# Maturing an antibody Fv against a lysozyme

The target is a lysozyme from Pasteurellaceae.

Target sequence: MKISEKGINHIIRDEGERLMAYQDIVGIWTIGVGHTGFVDGKPVARGMTITKEKSREILKVDLARFEKAVNANVKVPLTQNQFDALVSLAFNIGEGAFSRSTLVRKLNAGDYQGASQQFLVWKNAGGKVSQGLLNRRKREKALFDE

Starting antibody, heavy-chain then light-chain variable domain, with residues counted straight along each chain: VH: QVQLQESGPGLVAPSQSLSITCTVSGFSLTPYLDNWVRQPPGKGLEWLGMIDDDGFTLYNSALKSRLSISKDNSKSQVFLKMNSLHTDDTARYYCARTYLLALAYWGQGTTVTVSS VL: DIVLTQSPASLSASVGETVTITCRASGNVYTQLAWYQQKQGKSPQLLVYYANKLADGVPSRFSGSGSGTQYSLKINSLQPDDFGSYYCQHFYSPRTFGGGTKLEIK

Structure prediction before any mutation:
């Protein structure tokens, strides 16, 4: 499966989109929807700009490995909304954490409702509950449950 | 080709614990789940719980506090333990293995009577 | 927890008749539903999985249908060997059986 435009729009709302390069809180040059590294072979750096269309192309490429992670680790059928929600979660928590999650284990056992509740456990930043992450998890859970 | 056979105690006193063994033979493609299901005399089927090939378990929420499912992969055995037995736990107990999440392979079941 | 309600609880029919058994879910199970047949004194046997797919060796006179919260098992041209009990089961949250339907010869 591949993420839908609805799923992409959910990710953009949650991550934010910036068309001019900026440094994140630890000083890493970032552009588009959380993109770091290179754009067309050039490192993301001061003064780099991209179009909205380019930002969306970069995001689709960046999402490909998380789509692969969902497709490879979930052995049971998914609706498009369920797939989109899982890609959004994997994008935020990382493919390794996603692959080893209780959420994935419950899904593969046929416990979709238990898996839906497992979105809410991914709420911590720096050892404390982040209300921002919890709110994001609730939006992803709502998409999964649609 | 997959075959399952349950082995249990037959008669057990109330308040005691029930232990049943499911022995599995034949080849199954992964992923699969091994499930326990019971059927009281003259009544319907009740799902009790499952275990996957890595030992992950899920239980019927109404019975969870009394159930434990485990396995020994070296012996191809799955175990059901139920504590604090009541007379209404009298049933035929089945183990079953999934194919595409449906319960495709069933043992013949073993009858457990809970009586003083 | 998603509860399955089967109808009817019992049914009498003659050989050669067509019958339909229904299974209603208290919430959407997204075609994650199976049907089982259990003959007297025997273990259950899988008939249908994913709402409408026949298990290996099941005669084509059996068919499943449905989506969302409403599912059915249809048996065309009943044979003597079809009498027994039928159970639906969802595998969505994680598993629950319906109450069963007993199919008896008229």
């Amino acid at each position: 499966m591949k993420i839908s435009e609805k799923g992409i729009n959910h990710i953009i709302r949650d991550e934010g989109e910036r068309l001019m390069a900026y440094q994140d809180i630890v000083g890493i040059w970032t552009i588009g929807v959380g993109h770091t590294g290179f754009v067309d072979g050039k490192p993301v750096a001061r003064g780099m700009t991209i179009t909205k269309e380019k930002s969306r192309e970069i995001l689709k490429v960046d999402l490909a490995r998380f789509e692969k992670a969902v497709n490879a680790n979930v052995k049971v059928p998914l609706t498009q909304n369920q797939f989109d929600a899982l890609v959004s979660l994997a994008f935020n928590i990382g493919e390794g954490a996603f692959s080893r999650s209780t959420l994935v284990r419950k899904l593969n056992a046929g416990d979709y409702q238990g898996a839906s509740q497992q979105f809410l456990v991914w709420k911590n930043a720096g050892g404390k509950v982040s209300q921002g992450l919890l709110n994001r998890r609730k939006r992803e859970k709502a998409l999964f449950d649609e | 080709q997959v075959q399952l056979q349950e082995s249990g105690p037959g008669l057990v006193a109330p308040s005691q614990s029930l232990s049943i063994t499911c022995t599995v033979s034949g080849f199954s493609l992964t992923p699969y789940l091994d499930n326990w299901v019971r059927q009281p005399p003259g009544k319907g089927l009740e799902w009790l719980g499952m275990i996957d090939d890595d030992g992950f378990t899920l239980y019927n929420s109404a019975l969870k506090s009394r159930l434990s499912i485990s396995k020994d992969n070296s012996k191809s055995q799955v175990f059901l333990k139920m504590n604090s037995l009541h007379t209404d736990d009298t049933a035929r107990y089945y183990c079953a293995r999934t194919y595409l999440l449906a319960l495709a392979y069933w043992g013949q079941g073993t009858t457990v009577t809970v009586s003083s | 927890d998603i509860v399955l309600t089967q109808s009817p609880a019992s049914l009498s029919a003659s050989v050669g008749e067509t019958v339909t058994i229904t299974c209603r879910a208290s919430g959407n199970v997204y075609t994650q539903l199976a049907w089982y047949q259990q003959k007297q004194g025997k273990s259950p046997q899988l008939l249908v999985y994913y709402a409408n797919k026949l298990a290996d060796g099941v005669p084509s006179r059996f068919s499943g249908s449905g989506s969302g919260t409403q599912y059915s098992l249809k048996i065309n041209s009943l044979q003597p060997d079809d009498f027994g009990s039928y159970y639906c089961q969802h595998f969505y949250s994680p598993r629950t059986f319906g109450g069963g339907t007993k199919l008896e010869i008229k």

Everything below, structures and outcomes alike, is computed from a model's scoring of the interface, not measured.

## The outer loops: CDR-H1, CDR-L1 and CDR-L3

The first variant is heavy-chain P31->F + light-chain Y30->K + light-chain P94->L. In the starting design, P31 in CDR-H1 rests against target K75. Y30 in CDR-L1 lies against target T79 and hydrogen-bonds to the backbone of E146, while P94 in CDR-L3 sits on D111. The variant comes out ahead in the prediction and becomes the running best. F31 keeps K75 and adds V76; K30 gives up T79 but hydrogen-bonds to the backbone of both D145 and E146; L94 stays on D111. A positive lysine plausibly suits this acidic end of the target, though three swaps share the gain.

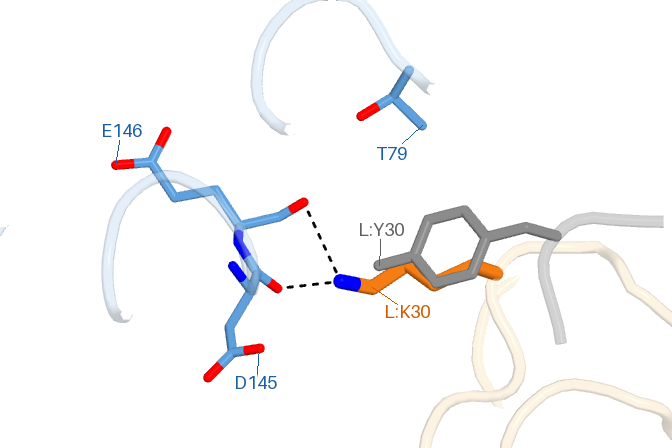
Light-chain Y30->K beside target T79, D145 and E146, with the old side chain in gray, the new one in orange and the target in blue. Here and below, any dashes link polar atoms that lie close in one sampled model; only those that persist from model to model count as bonds in the text.

The next variant is heavy-chain L33->F + heavy-chain L101->T + light-chain L94->F. L33 in CDR-H1 nestles against target A109, L101 in CDR-H3 covers V76 and Y112, and L94 touches D111. It comes out far behind in the prediction, so the running best stays. The model no longer settles on a trustworthy placement, which leaves no new contacts to read. One possible reason is that threonine, smaller and more polar than leucine, covers V76 and Y112 less well, but the three swaps cannot be separated.

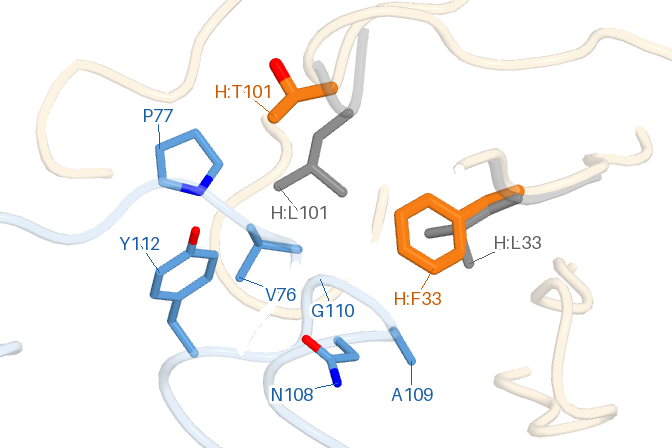
Heavy-chain L101->T and L33->F, laid onto the earlier pose, near target V76, A109 and Y112.

## The heavy-chain patch over R105, K106 and A109

Here a single swap is tried: heavy-chain F56->E. F56 in CDR-H2 spreads over target R105, K106 and A109. On charge alone, a negative glutamate beside two positive residues might look attractive. The variant comes out far behind in the prediction, its pose is unreliable, and the running best is kept. Because nothing else changes, the loss belongs to this position. The likely lesson is that the broad, greasy contact of phenylalanine matters more here than a possible charge pairing.

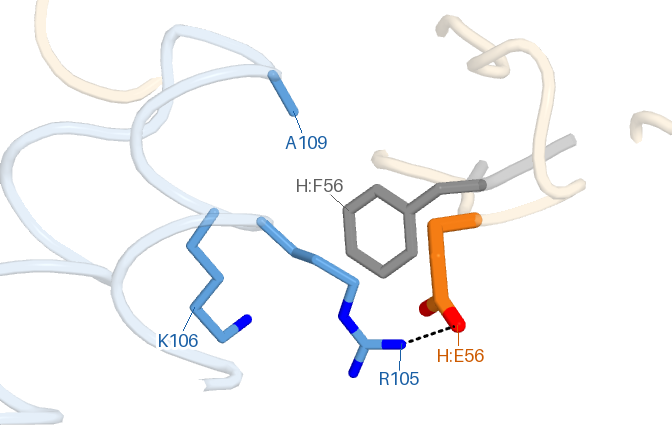
Heavy-chain F56->E near target R105, K106 and A109.

Next comes heavy-chain L33->A + heavy-chain F56->W + light-chain K30->R. L33 again starts on target A109 and F56 on R105, K106 and A109, while K30 holds the backbone of D145 and E146. The prediction puts this variant far behind, again without a dependable pose, and it is set aside. Alanine is much smaller than leucine and may leave A109 poorly covered. Tryptophan keeps an aromatic ring at position 56 but is bulkier, and this combination cannot show whether it would be tolerated alone.

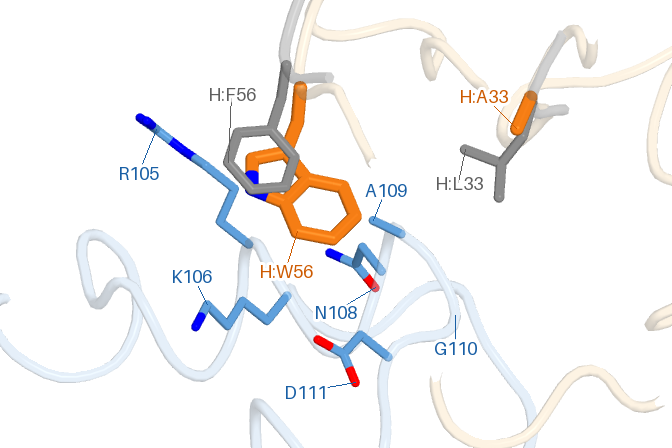
Heavy-chain F56->W and L33->A, laid onto the earlier pose, near target R105, K106 and A109.

The following variant is heavy-chain F31->L + heavy-chain L58->K + light-chain L94->Y. F31 lies over target K75 and V76, L58 in CDR-H2 rests on A109, and L94 sits on D111. It also comes out far behind in the prediction, and the running best is unchanged. No credible new contacts are available. A lysine at heavy-chain position 58 would bring positive charge close to K106, which L58 touches in the starting design; that may be unfavorable, but the other two swaps could contribute just as much.

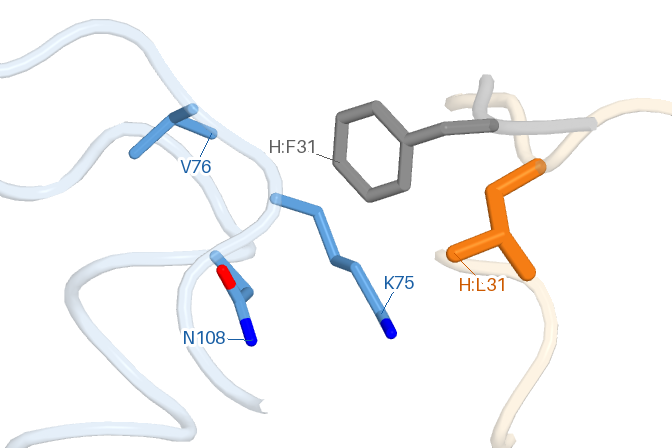
Heavy-chain F31->L, laid onto the earlier pose, near target K75, V76 and N108.

## The light-chain center: CDR-L1 and CDR-L3

Attention moves to heavy-chain L33->Q + light-chain Q32->W + light-chain F91->V. L33 sits on target A109, Q32 in CDR-L1 leans on Y112, and F91 in CDR-L3 only grazes G110 and Y112. The variant comes out behind in the prediction, so it is not carried forward, although its pose holds. Q33 trades its contact with A109 for a hydrogen bond to the backbone of N108. W32 covers P77, L78 and Y112 and hydrogen-bonds to Y112, while V91 still only grazes its neighbors. Elsewhere, F31 reaches N108 and the backbone of light-chain Y92 also bonds to that of Q113. With so many contacts gained, the contact pattern does not explain the loss.

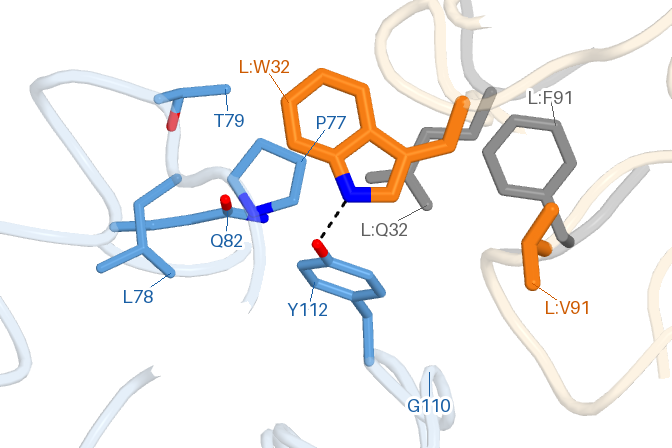
Light-chain Q32->W and F91->V near target P77, L78, G110 and Y112.

Now a single swap: light-chain S93->G. S93 in CDR-L3 touches target Q113 and hydrogen-bonds to it, so glycine removes a visible interaction. The variant nevertheless comes out ahead in the prediction and becomes the running best. G93 itself makes only slight contact with G110, D111, Y112 and Q113. Around it, F31 reaches N108, L58 reaches D111, and the backbone of Y92 adds a hydrogen bond to the backbone of Q113; L94 loses D111. Glycine's small size may let the surrounding loops settle closer, which would outweigh the lost serine bond.

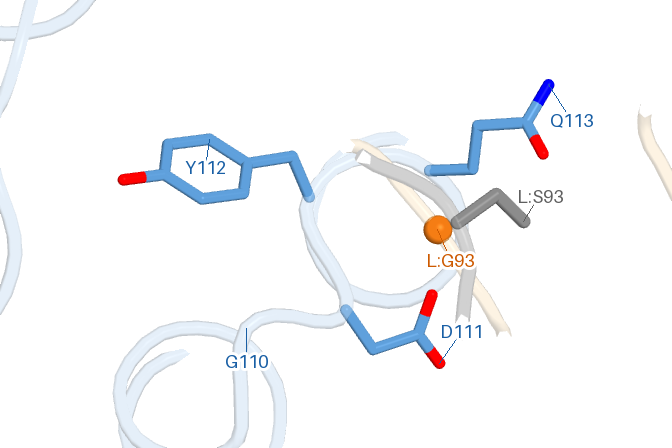
Light-chain S93->G near target G110, D111, Y112 and Q113.

Another single swap follows: light-chain F91->L. F91 makes only glancing contact with target G110 and Y112, so leucine, also hydrophobic, could pass for a mild change. It comes out far behind in the prediction, with no reliable pose, and the running best stands. Direct contacts do not explain so large a drop. The phenylalanine ring may instead help hold the binder's own loops in shape, a role leucine would fill less well.

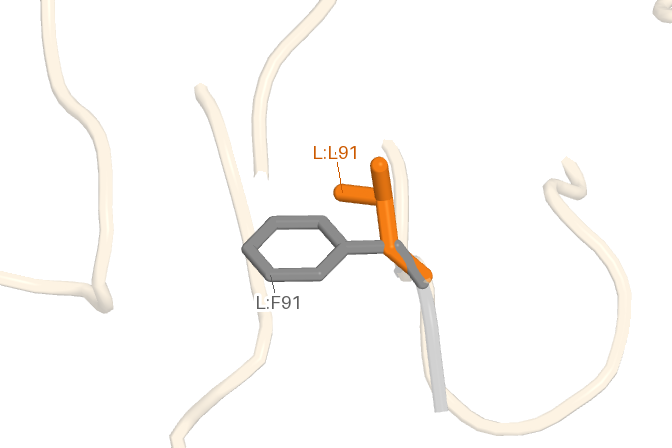
Light-chain F91->L, laid onto the earlier pose, with no target residue close enough to be drawn.

The next variant is heavy-chain F31->P + light-chain K30->R + light-chain G93->S. In the running best, F31 covers target K75, V76 and N108, K30 bonds to the backbone of D145 and E146, and G93 makes only light contact. The variant comes out behind in the prediction and is dropped. P31 keeps only K75. R30 preserves both backbone hydrogen bonds, and S93 regains its bond and contact with Q113. L101 gains G110, Q32 bonds to Y112 and Y50 in CDR-L2 touches P77, but L58 loses D111 and Y92 loses its backbone bond to Q113. Part of the loss is probably the return of serine, since the opposite swap helps by itself; the shares of the other two are unknown.

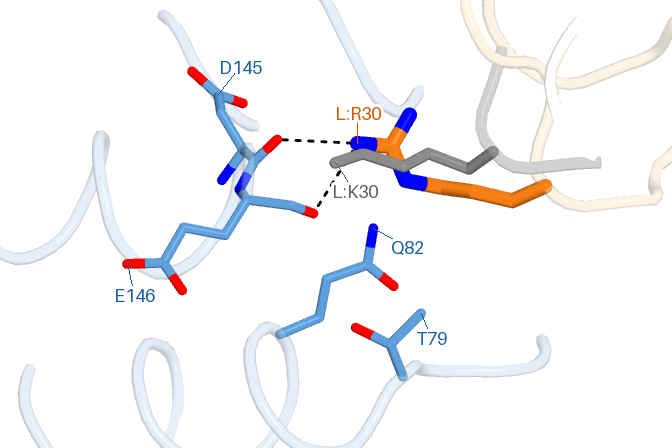
Light-chain K30->R near target T79, Q82, D145 and E146.

Then comes light-chain K30->Y + light-chain Y92->Q + light-chain G93->E. K30 holds the D145 and E146 backbone. Y92 in CDR-L3 is the busiest residue here: it hydrogen-bonds to target Q82, lies against Y112 and Q113, and pairs backbone to backbone with both. G93 sits lightly nearby. The variant comes out far behind in the prediction, without a pose to trust, and the running best remains. Glutamine lacks the aromatic ring that tyrosine lays against Y112, a probable cost, though the other swaps may share the blame.

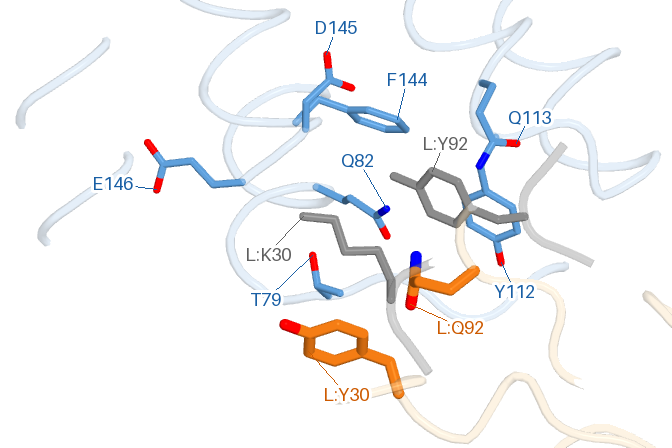
Light-chain Y92->Q and K30->Y near target Q82, Y112, Q113, D145 and E146.

A related variant is heavy-chain L33->V + light-chain Y50->R + light-chain Y92->R. L33 covers target A109, Y50 brushes P77, and Y92 makes the same set of contacts as before. It too comes out far behind in the prediction and is not adopted. The model offers no dependable placement. Arginine is long and can hydrogen-bond, but like glutamine it has no aromatic ring to set against Y112; again, that is only one candidate among three.

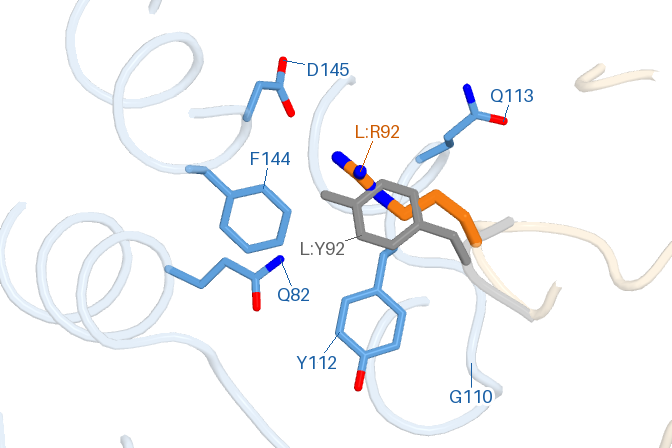
Light-chain Y92->R, laid onto the earlier pose, near target Q82, Y112 and Q113.

## Across both chains: contact residues and their neighbors

This variant combines heavy-chain M50->L + heavy-chain L100->K + light-chain Q32->K. M50 in CDR-H2 rests on target A109, L100 in CDR-H3 has no steady target contact, and Q32 touches Y112. It comes out ahead in the prediction and becomes the running best. L50 stays on A109, K100 still has no steady contact, and K32 touches P77 as well as Y112. Y50 now meets P77, and light-chain R95 hydrogen-bonds to the backbone of A109; F31 loses N108 and L101 loses Y112. Lysine's longer side chain probably explains the reach to P77, but not necessarily the gain, which belongs to the three swaps together.

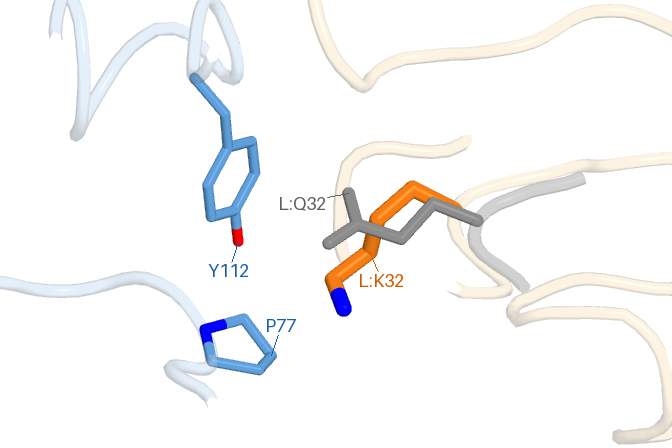
Light-chain Q32->K near target P77 and Y112.

A lone swap, heavy-chain D54->E, changes a CDR-H2 residue with no steady target contact. It comes out level in the prediction, and the running best is retained. E54 also stays clear of the target. The two side chains carry the same charge and differ little in size, which fits the flat result.

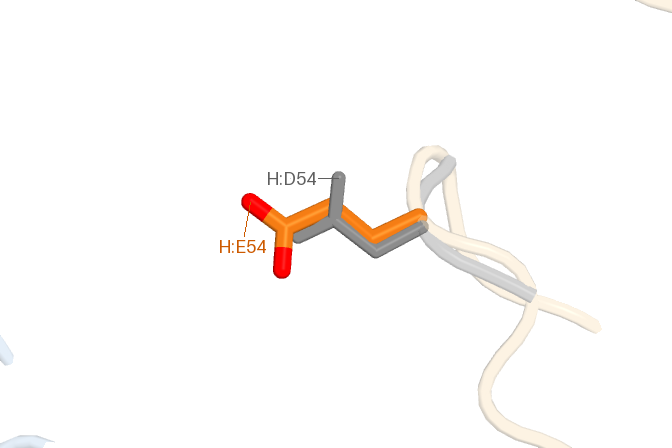
Heavy-chain D54->E, with no target residue close enough to be drawn.

Light-chain N52->S is likewise tested alone. N52 in CDR-L2 has no steady contact with the target. The prediction shows practically no difference, so the swap is not carried forward. S52 makes no steady contact either, and exchanging one small polar residue for another away from the target plausibly matters little.

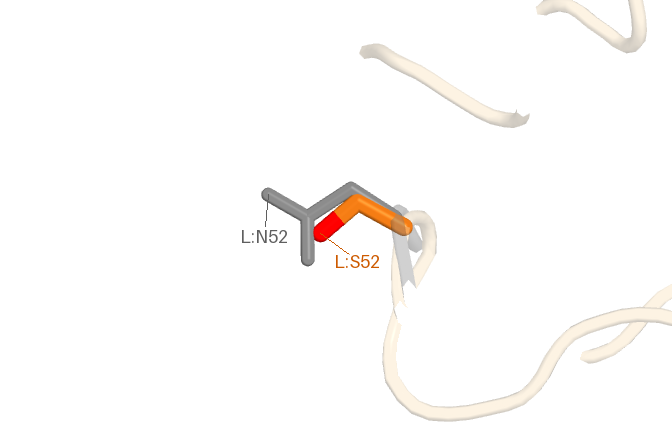
Light-chain N52->S, with no target residue close enough to be drawn.

Back at the contact surface, the variant is heavy-chain F31->I + heavy-chain L58->K + light-chain R95->K. F31 lies on target K75 and V76, L58 touches A109 and D111, and the side chain of R95 bonds to the backbone of A109. With D111 so near, a lysine at 58 might seem to have a partner. The variant comes out far behind in the prediction, its pose unreliable, and the running best stays. Isoleucine lacks the flat ring of phenylalanine and may cover K75 and V76 less fully, but no single swap can be blamed.

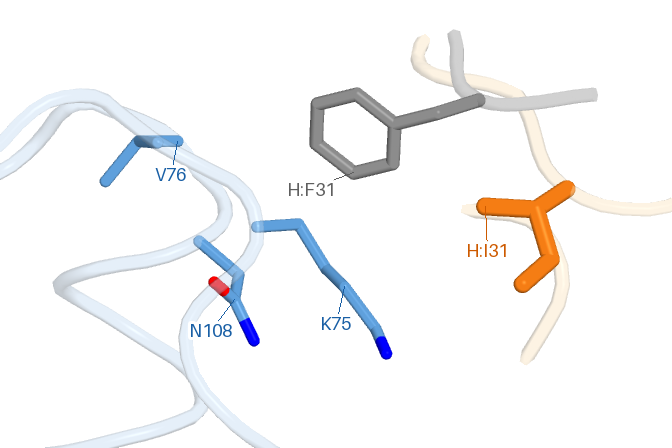
Heavy-chain F31->I, laid onto the earlier pose, near target K75, V76 and N108.

Light-chain T31->N changes a CDR-L1 residue that has no steady target contact. It comes out about even in the prediction, and the running best is kept. N31 makes no steady contact either, so a polar-for-polar swap here gives the interface little to respond to.

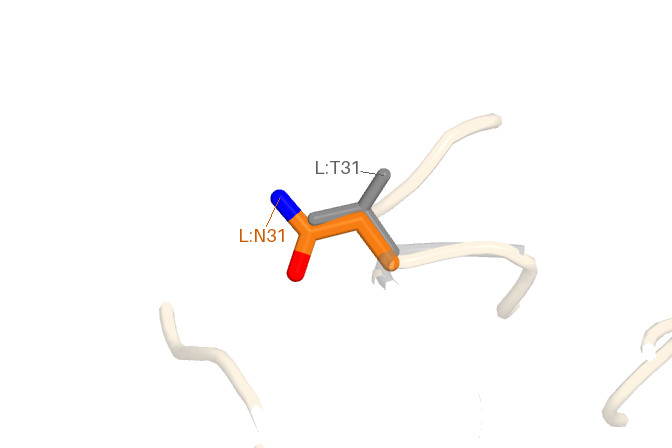
Light-chain T31->N, with no target residue close enough to be drawn.

## The full interface

The overall best is the variant that brought in heavy-chain L50 and K100 with light-chain K32, built on the earlier gains. It is predicted to be far better than the starting design.

Final antibody, heavy-chain then light-chain: VH: QVQLQESGPGLVAPSQSLSITCTVSGFSLTFYLDNWVRQPPGKGLEWLGLIDDDGFTLYNSALKSRLSISKDNSKSQVFLKMNSLHTDDTARYYCARTYKLALAYWGQGTTVTVSS VL: DIVLTQSPASLSASVGETVTITCRASGNVKTKLAWYQQKQGKSPQLLVYYANKLADGVPSRFSGSGSGTQYSLKINSLQPDDFGSYYCQHFYGLRTFGGGTKLEIK

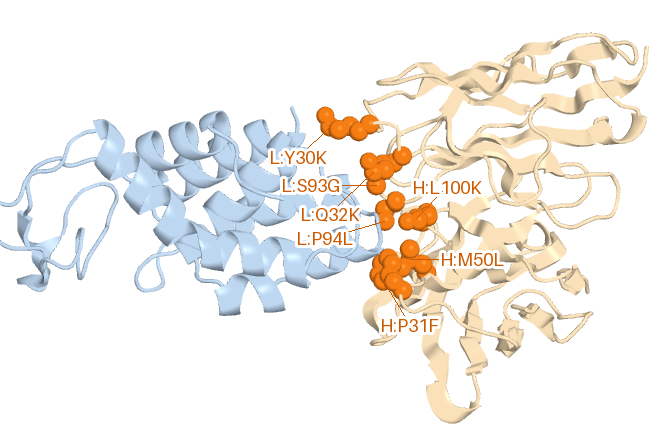
The whole final complex, with the target in pale blue, the binder in pale orange and the side chains that differ from the start as orange spheres.

## What this target wants from a binder

The predictions favor a greasy heavy-chain surface over A109 and its neighbors. Phenylalanine at 56 is the firmest case, because glutamate fails there alone. Leucine at 33 and 58 also looks worth keeping: every replacement tried at either position falls behind, though always in company. Phenylalanine at 31 suits K75 and V76, with the same caution.

On the light chain, a positive side chain at 30 suits the backbone of D145 and E146. Lysine is in the best design, and arginine makes the same bonds, but its own effect is not isolated. Tyrosine at 92 combines an aromatic face with hydrogen bonding, and both replacements lacking the ring fall far behind in mixed variants. Glycine at 93 is favored over serine by a clean comparison. Phenylalanine at 91 should stay despite its faint target contact, since leucine alone is predicted to be very costly. Lysine at 32 is compatible with P77 and Y112, but its separate value is unknown.

What to avoid, then, is trading greasy contact for charge at heavy-chain 56, judging a residue only by its visible contacts, and expecting much from conservative swaps that never reach the target.